Mutational analysis of a nanobody designed against a helix-turn-helix protein

The target is a helix-turn-helix domain-containing protein from Actinomycetota, with the sequence: MSTTARPSPVVRLVPRTGVTVVGPVTYTVREVAKLLGISLGSTYALVRDGTIPATRLGGRWLIPRARFHTWLDGVTEEPAAATGTEHGRRR

The starting binder is a nanobody, numbered sequentially along its chain: QWQLVESGGGLVQAGGSLRLSCTASGFTNRITLMGWYRQTAGNEREWVAFITGGGRTNYADSVKGRFTISRDNAKNTVYLQMNSLKPEDTAVYYCAALEYGPLELSWGQGTPVTVSS

The predicted pose of the binder on its target:
């Protein structure tokens, strides 16, 4: 009962450190919805149309944290545009 | 400390227009995304539009084609041009800003908009 809601991702460094990955490198769709203050449904719509940078893995959407922060800051043209969304049609 | 100050709300007849402004000041870190949200009494706050630091805009379906969000990064100000207003647009409109470091939305005090028929 200690932690009831956790989008706590990844095993939180369960692997012994000393490898390349330390902590979670993605957000879930639910986490992004909370960060942006929009509904979960709206977030999925923005993910599906390529507006929010995301990738599919095993039938679910993951939002790479680095790409998300780049998207928020406005140096986002290349990665999102590569998927051919109307907003990211830079390439 | 930090402030988000909205302005531009008021009473307008259906079919009319209003322009909301919101100026951010006093934030420790840069502001990435800014947006507009609205709330009617007894309901949850709903998203209207947001704009990223790089100028990408997105709108809720209910306002697409009628509302335009824009931003002046030099002034840390976001605007919402609301055209073709309908009575169902009546709400308190809140500005919000997402600060880089904490990555947590900060909210303004709200500016009331009333659209009369």
């Amino acid at each position: 009962m200690s932690t009831t809601a956790r989008p706590s991702p990844v095993v939180r460094l369960v692997p012994r450190t000393g490898v390349t990955v330390v902590g979670p490198v993605t957000y879930t769709v639910r986490e992004v919805a909370k960060l942006l203050g929009i509904s979960l449904g709206s977030t999925y719509a923005l993910v599906r149309d390529g507006t929010i940078p995301a990738t599919r893995l095993g039938g679910r959407w993951l939002i790479p944290r680095a790409r998300f922060h780049t998207w928020l800051d406005g140096v986002t043209e290349e990665p999102a545009a590569a998927t051919g969304t109307e907003h990211g049609r830079r390439r | 400390q930090w402030q988000l100050v909205e302005s531009g709300g008021g009473l307008v007849q259906a079919g009319g227009s209003l322009r909301l402004s919101c100026t951010a000041s006093g934030f420790t870190n840069r502001i990435t995304l800014m947006g507009w949200y609205r709330q009617t009494a007894g309901n949850e706050r709903e998203w209207v539009a947001f704009i990223t630091g790089g100028g990408r805009t997105n709108y809720a379906d209910s306002v697409k084609g009628r509302f335009t969000i824009s931003r002046d990064n030099a002034k840390n100000t976001v605007y919402l041009q609301m055209n073709s207003l309908k009575p169902e647009d009546t709400a308190v409109y809140y500005c919000a800003a997402l600060e880089y470091g904490p990555l947590e939305l900060s909210w303004g005090q709200g500016t009331p908009v009333t659209v009369s028929s």

All structures and effects on binding described here are computed predictions, not measurements.

The first mutant, G54A/R56K, alters the binder's CDR2, where G54 only grazes target L72, D73 and G74, and R56 rests against target W71 and hydrogen-bonds to T76. In the prediction, G54A/R56K seems to enhance affinity, and both mutations are carried forward. A54 forms a backbone-to-backbone hydrogen bond with target L72, while K56 keeps the W71 contact without the bond to T76. Elsewhere, binder Y100 gains contact with target H69, and binder L98 eases away from target L72. Alanine may steady the loop, being less flexible than glycine, but the two mutations cannot be credited separately.

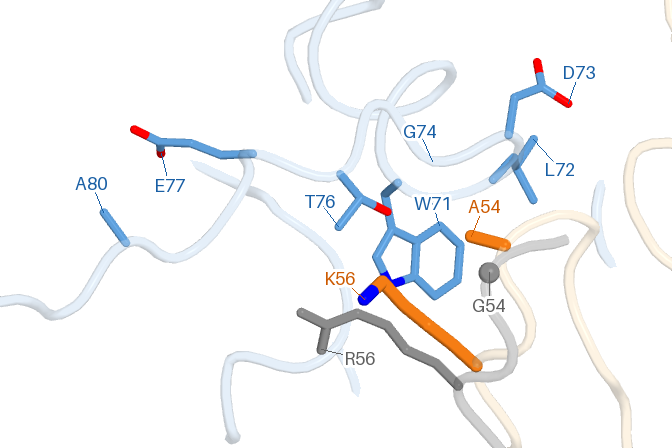
G54A/R56K, with old side chains in gray, new ones in orange and target residues, including W71, L72, D73, G74 and T76, in blue. These views use one predicted model apiece and draw its polar contacts as dashes; a bond that most other predictions lack is treated as absent in the text.

T32F replaces a CDR1 threonine that lies against target L72 and D73. Per the model, it probably impairs recognition of the target relative to the best design so far, and it is not kept. The phenylalanine retains both contacts and also reaches target H69, but binder Y100 and L103 lose their own contacts with that histidine. The ring therefore appears to compete with CDR3 for a surface that is already covered.

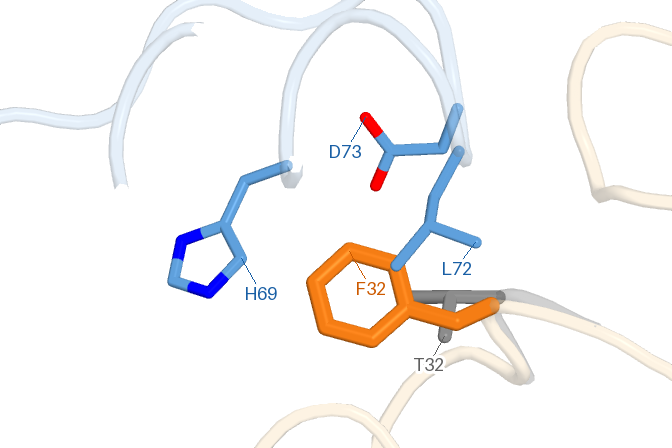
T32F beside target H69, L72 and D73, with the old binder laid onto the new pose.

Y100E/L103E puts glutamates at two CDR3 positions that both touch target H69. The predicted effect on binding is unfavorable, and the pair is dropped. Binder E103 lies against target Y27 and L35, with a hydrogen bond to Y27 and a salt bridge to R65, whereas binder E100 sits close to the like charge of target D73. That repulsion, together with the lost H69 contacts, may outweigh the new polar interactions.

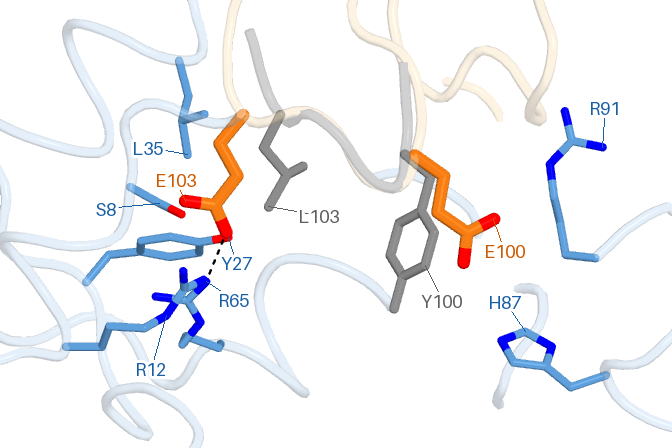
Y100E/L103E with target residues including Y27, L35 and R65, the old binder superposed on the new pose.

R30K/A54M changes binder R30, in CDR1, which at this stage only brushes target D73, and binder A54, whose backbone bonds to target L72. In this variant, the binder's modelled hold on the target is weaker, and neither mutation is retained. K30 remains marginal, while M54 keeps the backbone bond and adds contacts with target D73 and G74. Binder K56, however, loses its contact with target W71. The methionine may unsettle CDR2, although a cost from the lysine cannot be excluded.

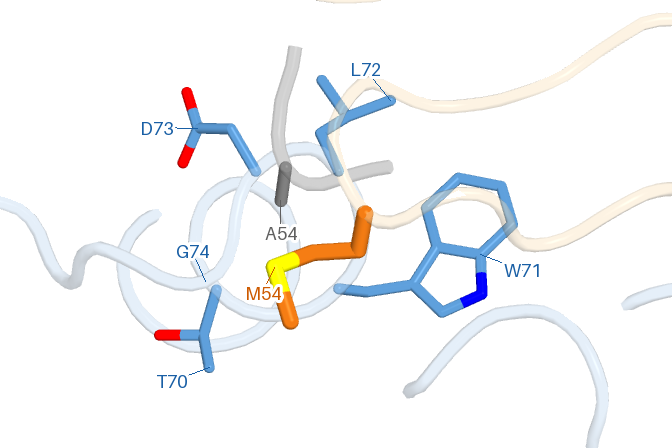
A54M beside target T70, W71, L72, D73 and G74.

T52F/Y100Q replaces the CDR2 threonine that sits against target W71 and L72, along with the CDR3 tyrosine that touches target H69. If this pair is engineered into the binder, the target is expected to find it a far looser partner, so it is set aside. The complex cannot be modelled reliably, leaving no new contacts to interpret. One possibility is that a phenyl ring does not fit the space occupied by the compact threonine.

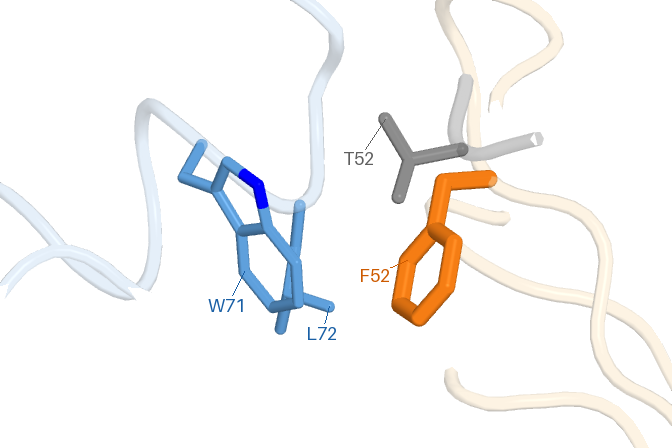
T52F beside target W71 and L72.

T52Y/K56I lies wholly within CDR2, where T52 meets target W71 and L72 and K56 also leans on W71. Predicted binding under T52Y/K56I is severely impaired, and the best design so far is unchanged. Again the binder has no dependable placement. The recurrence with another aromatic residue at position 52 suggests crowding against the target helix, though in both mutants an accompanying mutation could contribute.

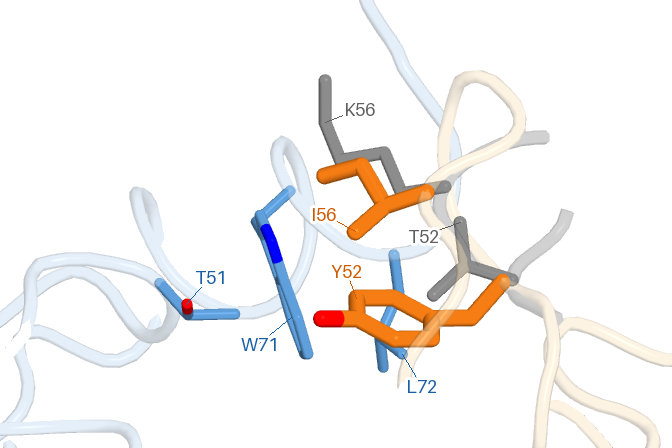
T52Y/K56I near target T51, W71 and L72, with the variant laid onto the earlier design's pose.

L103N exchanges the CDR3 leucine that contacts target H69 for a polar residue of similar size. It seems to leave predicted affinity about intact, and the leucine stays. The asparagine hydrogen-bonds to target Y27 and touches L35 in place of H69. The new interactions plausibly compensate for the old one, implying that this position does not strictly need a hydrophobic side chain.

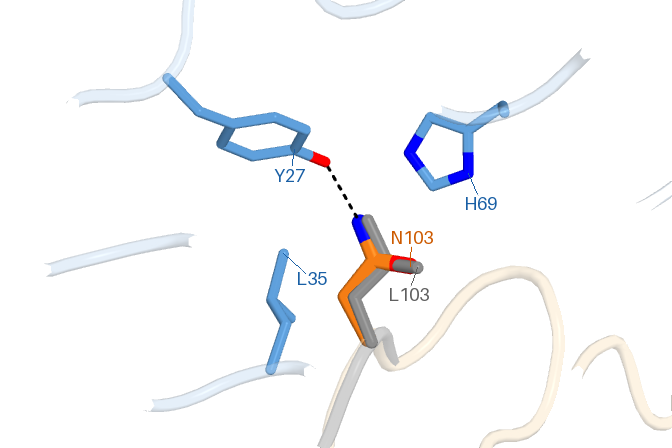
L103N with target Y27, L35 and H69, the old binder overlaid on the new pose.

L98Y alters a CDR3 leucine that makes only glancing contact with target L35 and L72. Per the model, it probably impairs recognition of the target severely, and it is discarded. No trustworthy arrangement of the complex emerges, so contacts cannot explain the loss. The leucine may occupy a confined, nonpolar space that accommodates neither the bulk nor the hydroxyl of tyrosine.

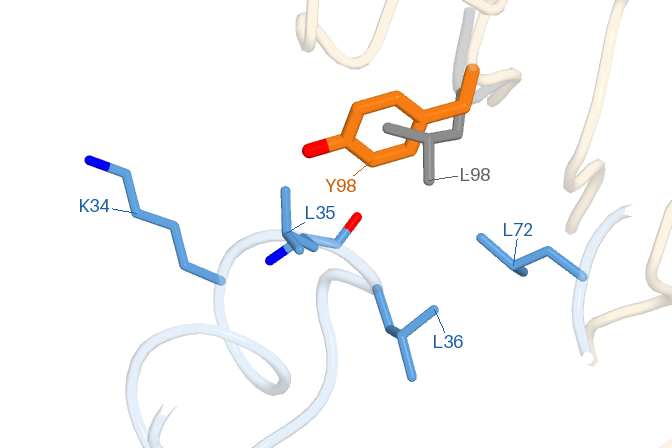
L98Y near target K34, L35, L36 and L72, with the variant placed on the earlier design's pose.

F50N/L105Y changes F50 in CDR2, which nestles against target L36, L46 and W71, and L105 in CDR3, which skims the target from K34 to G37. The computed effect is strongly unfavorable, and both original residues remain. The position of the mutant on the target is uncertain. Removing an aromatic ring from a hydrophobic cluster is a likely cause, but the larger residue at binder position 105 may also interfere.

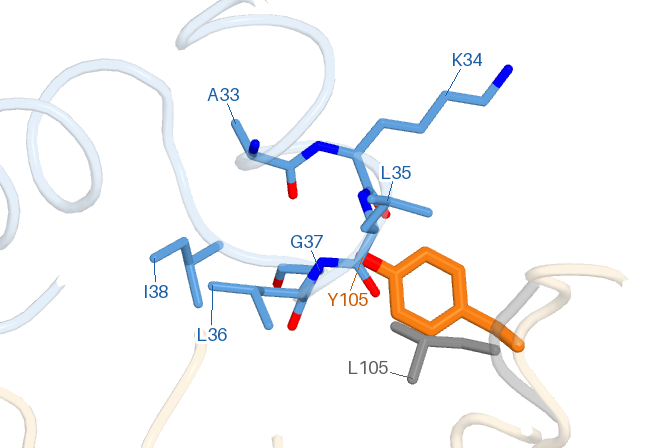
L105Y near the target stretch from A33 to I38, with the variant placed on the earlier design's pose.

G53D/L103F replaces the CDR2 glycine whose backbone hydrogen-bonds to that of target L72, and the CDR3 leucine beside target H69. In this variant, the binder's predicted hold is far weaker, and the pair is not adopted. The model settles on no reliable binding mode. Aspartate could distort the glycine-containing turn or bring negative charge near target D73, although its effect is not separated from that of the phenylalanine.

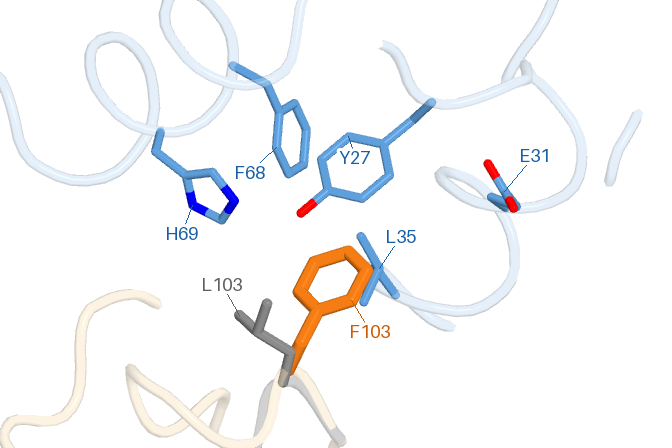
L103F near target Y27, E31, L35, F68 and H69, with the variant superposed on the earlier design's pose.

N58A shortens a CDR2 asparagine that lies at the fringe of target L46, T51 and W71. With N58A engineered into the binder, the target is expected to find it a tighter partner, and this mutant becomes the best design so far. A58 and the binder's framework residue W47 both gain contact with target L46, while binder Y100 loses contact with target H69. Removing a polar amide probably lets the hydrophobic surfaces close around L46.

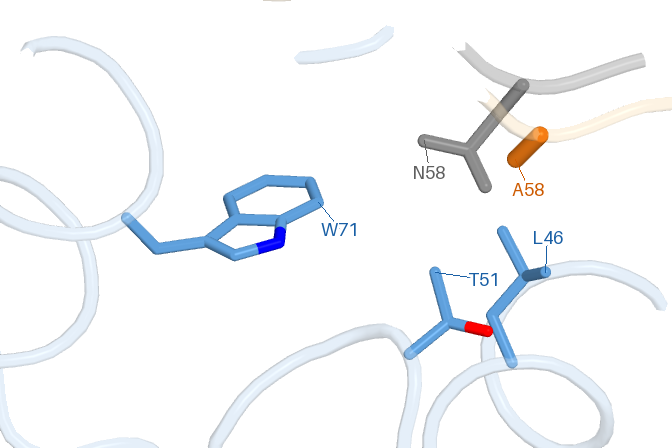
N58A beside target L46, T51 and W71.

L98D, made in this new background, replaces the CDR3 leucine that now lightly touches target L35, L36 and L72. Modelled binding under L98D is greatly impaired, and the leucine is retained. The aspartate only grazes L72, and binder A54 loses both its backbone bond to target L72 and a contact with D73. A charge among leucines is probably costly to strip of water. Together with L98Y, this suggests that a lightly contacting position can still demand a particular shape and polarity.

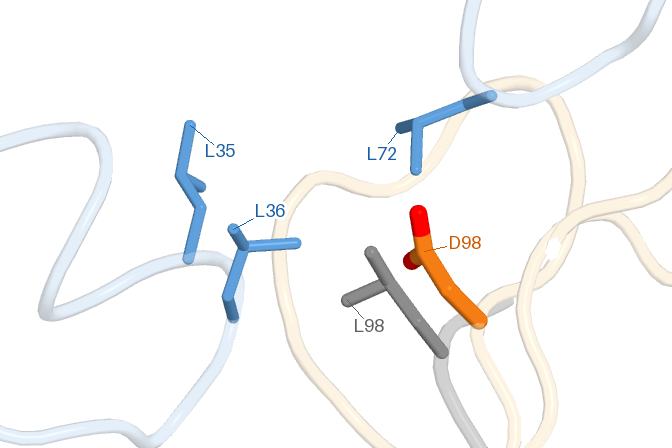
L98D beside target L35, L36 and L72.

T52M places a longer, flexible side chain at the CDR2 position adjoining target W71 and L72. It seems to diminish predicted affinity sharply and is not carried forward. Methionine touches the same two residues, but the binder shifts on the target. Binder L98 gains contact with target L72, whereas binder A54 loses its interactions with L72 and D73, and binder K56 leaves W71. The threonine probably allows the rest of CDR2 to seat closely against the helix.

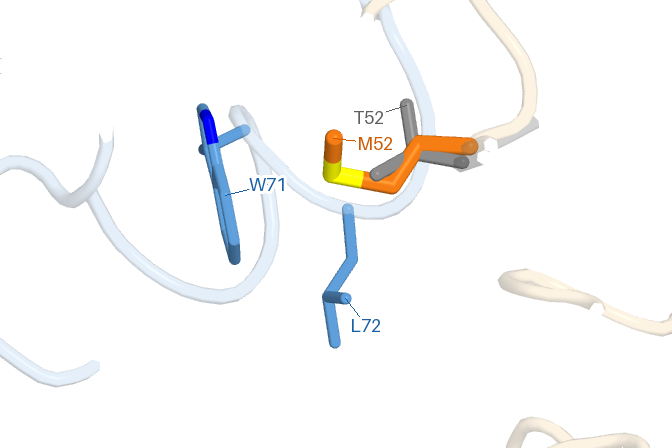
T52M with target W71 and L72, the old binder laid onto the new pose.

T32R/L105F changes T32 in CDR1, which now touches target L72 and hydrogen-bonds to D73, and L105 in CDR3, which now rests on target L36. Per the model, the pair probably impairs recognition by a wide margin, and it is dropped. Binder R32 keeps the L72 contact, hydrogen-bonds to target H69 and forms a salt bridge with D73. Binder F105 covers target L36 and G37, and binder L103 reaches target L35, while binder A54 loses contact with D73. These mostly attractive contacts do not explain so large a decline.

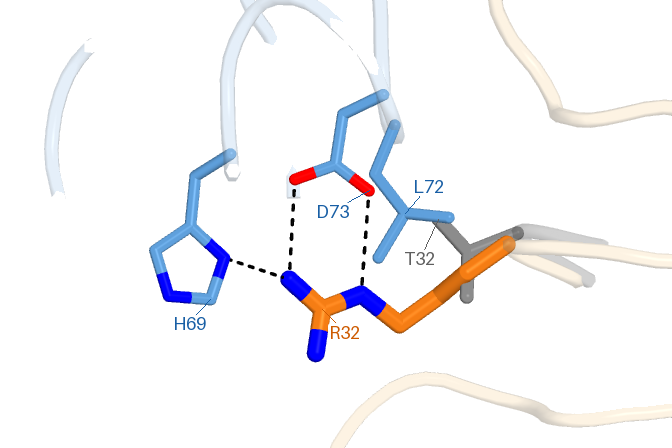
T32R with target H69, L72 and D73, the old binder overlaid on the new pose.

T32V/T52N replaces two binder threonines, the first touching target L72 and bonded to D73, the second lying against target W71 and L72. The predicted effect is unfavorable, and both threonines stay. V32 touches L72 and D73 but lacks the hydroxyl for a hydrogen bond. N52 bonds to the backbone of W71 and touches L72, and binder L33 and L98 gain contacts with W71 and L72, respectively. However, binder A54 loses its interactions with L72 and D73, and binder K56 parts from W71. Either the missing hydroxyl or the loosened CDR2 could be responsible.

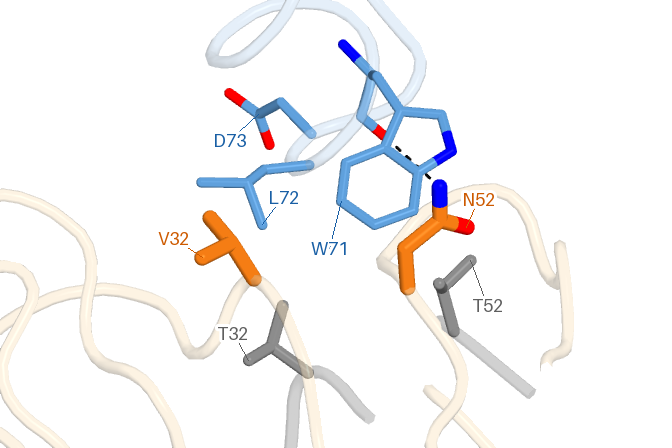
T32V/T52N beside target W71, L72 and D73.

T52R introduces a long, charged side chain where the binder's threonine meets target W71 and L72. In the T52R variant, the computed hold on the target is weaker, and the mutation is not kept. Arginine preserves both contacts and bonds to the W71 backbone, while binder A54 and L98 gain contacts with target G74 and L72, respectively. Yet binder F50 loses target L36, and A54 again loses its interactions with L72 and D73. Since arginine costs less than methionine, disturbed seating of CDR2 seems a better explanation than size alone.

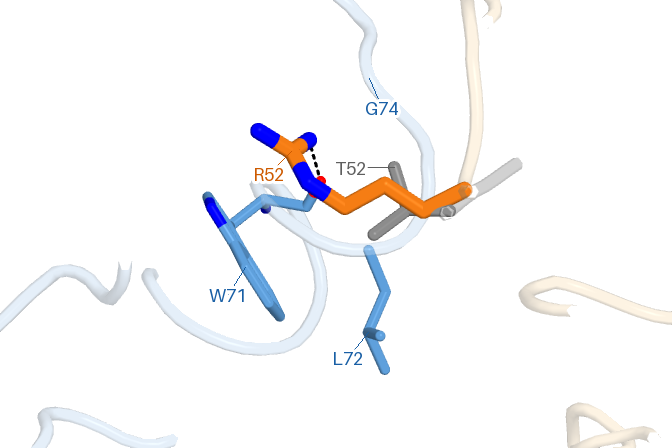
T52R beside target W71, L72 and G74.

The best design overall carries G54A/R56K/N58A. Its interface is modelled with confidence, and it is predicted to bind far better than the starting nanobody. Its sequence is: QWQLVESGGGLVQAGGSLRLSCTASGFTNRITLMGWYRQTAGNEREWVAFITGAGKTAYADSVKGRFTISRDNAKNTVYLQMNSLKPEDTAVYYCAALEYGPLELSWGQGTPVTVSS

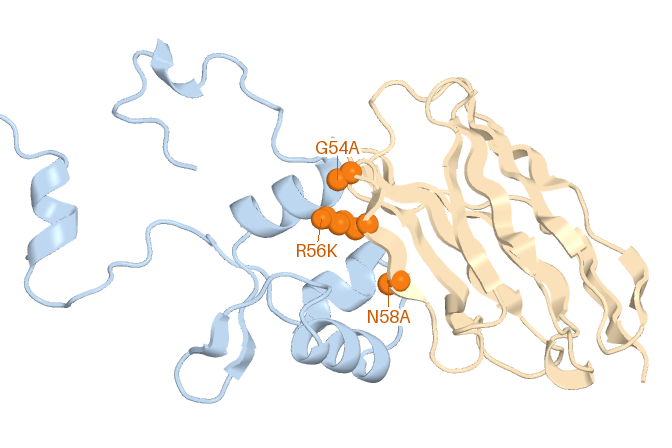
The whole final complex, with the target in pale blue, the binder in pale orange and the side chains of G54A/R56K/N58A as orange spheres.

The predictions favor a binder that covers the hydrophobic target residues L36, L46, W71 and L72 with a closely fitted CDR2. That segment does best with aromatic F50, compact T52, and small G53 and A54, whose backbones both bond to target L72. Binder K56 lies against target W71, and a small nonpolar residue at binder position 58 suits target L46. In the framework, W47 covers target I38, S42 and L46, and Y37 bonds to the backbone of target L36. In CDR1, R30 pairs with the acidic target residues D73 and E77, T32 offers D73 a hydrogen bond, and L33 adjoins target L72. In CDR3, leucine is preferred at position 98, L105 meets target L36, and position 103 accepts leucine or asparagine.

The predictions disfavor replacing binder T52, enlarging T32, and putting tyrosine or aspartate at position 98. Less certainly, since the evidence comes from paired mutations, they disfavor a polar residue at binder position 50 and acidic residues near target D73. Above all, they favor preserving the close fit of CDR2 over adding side-chain contacts that disturb it.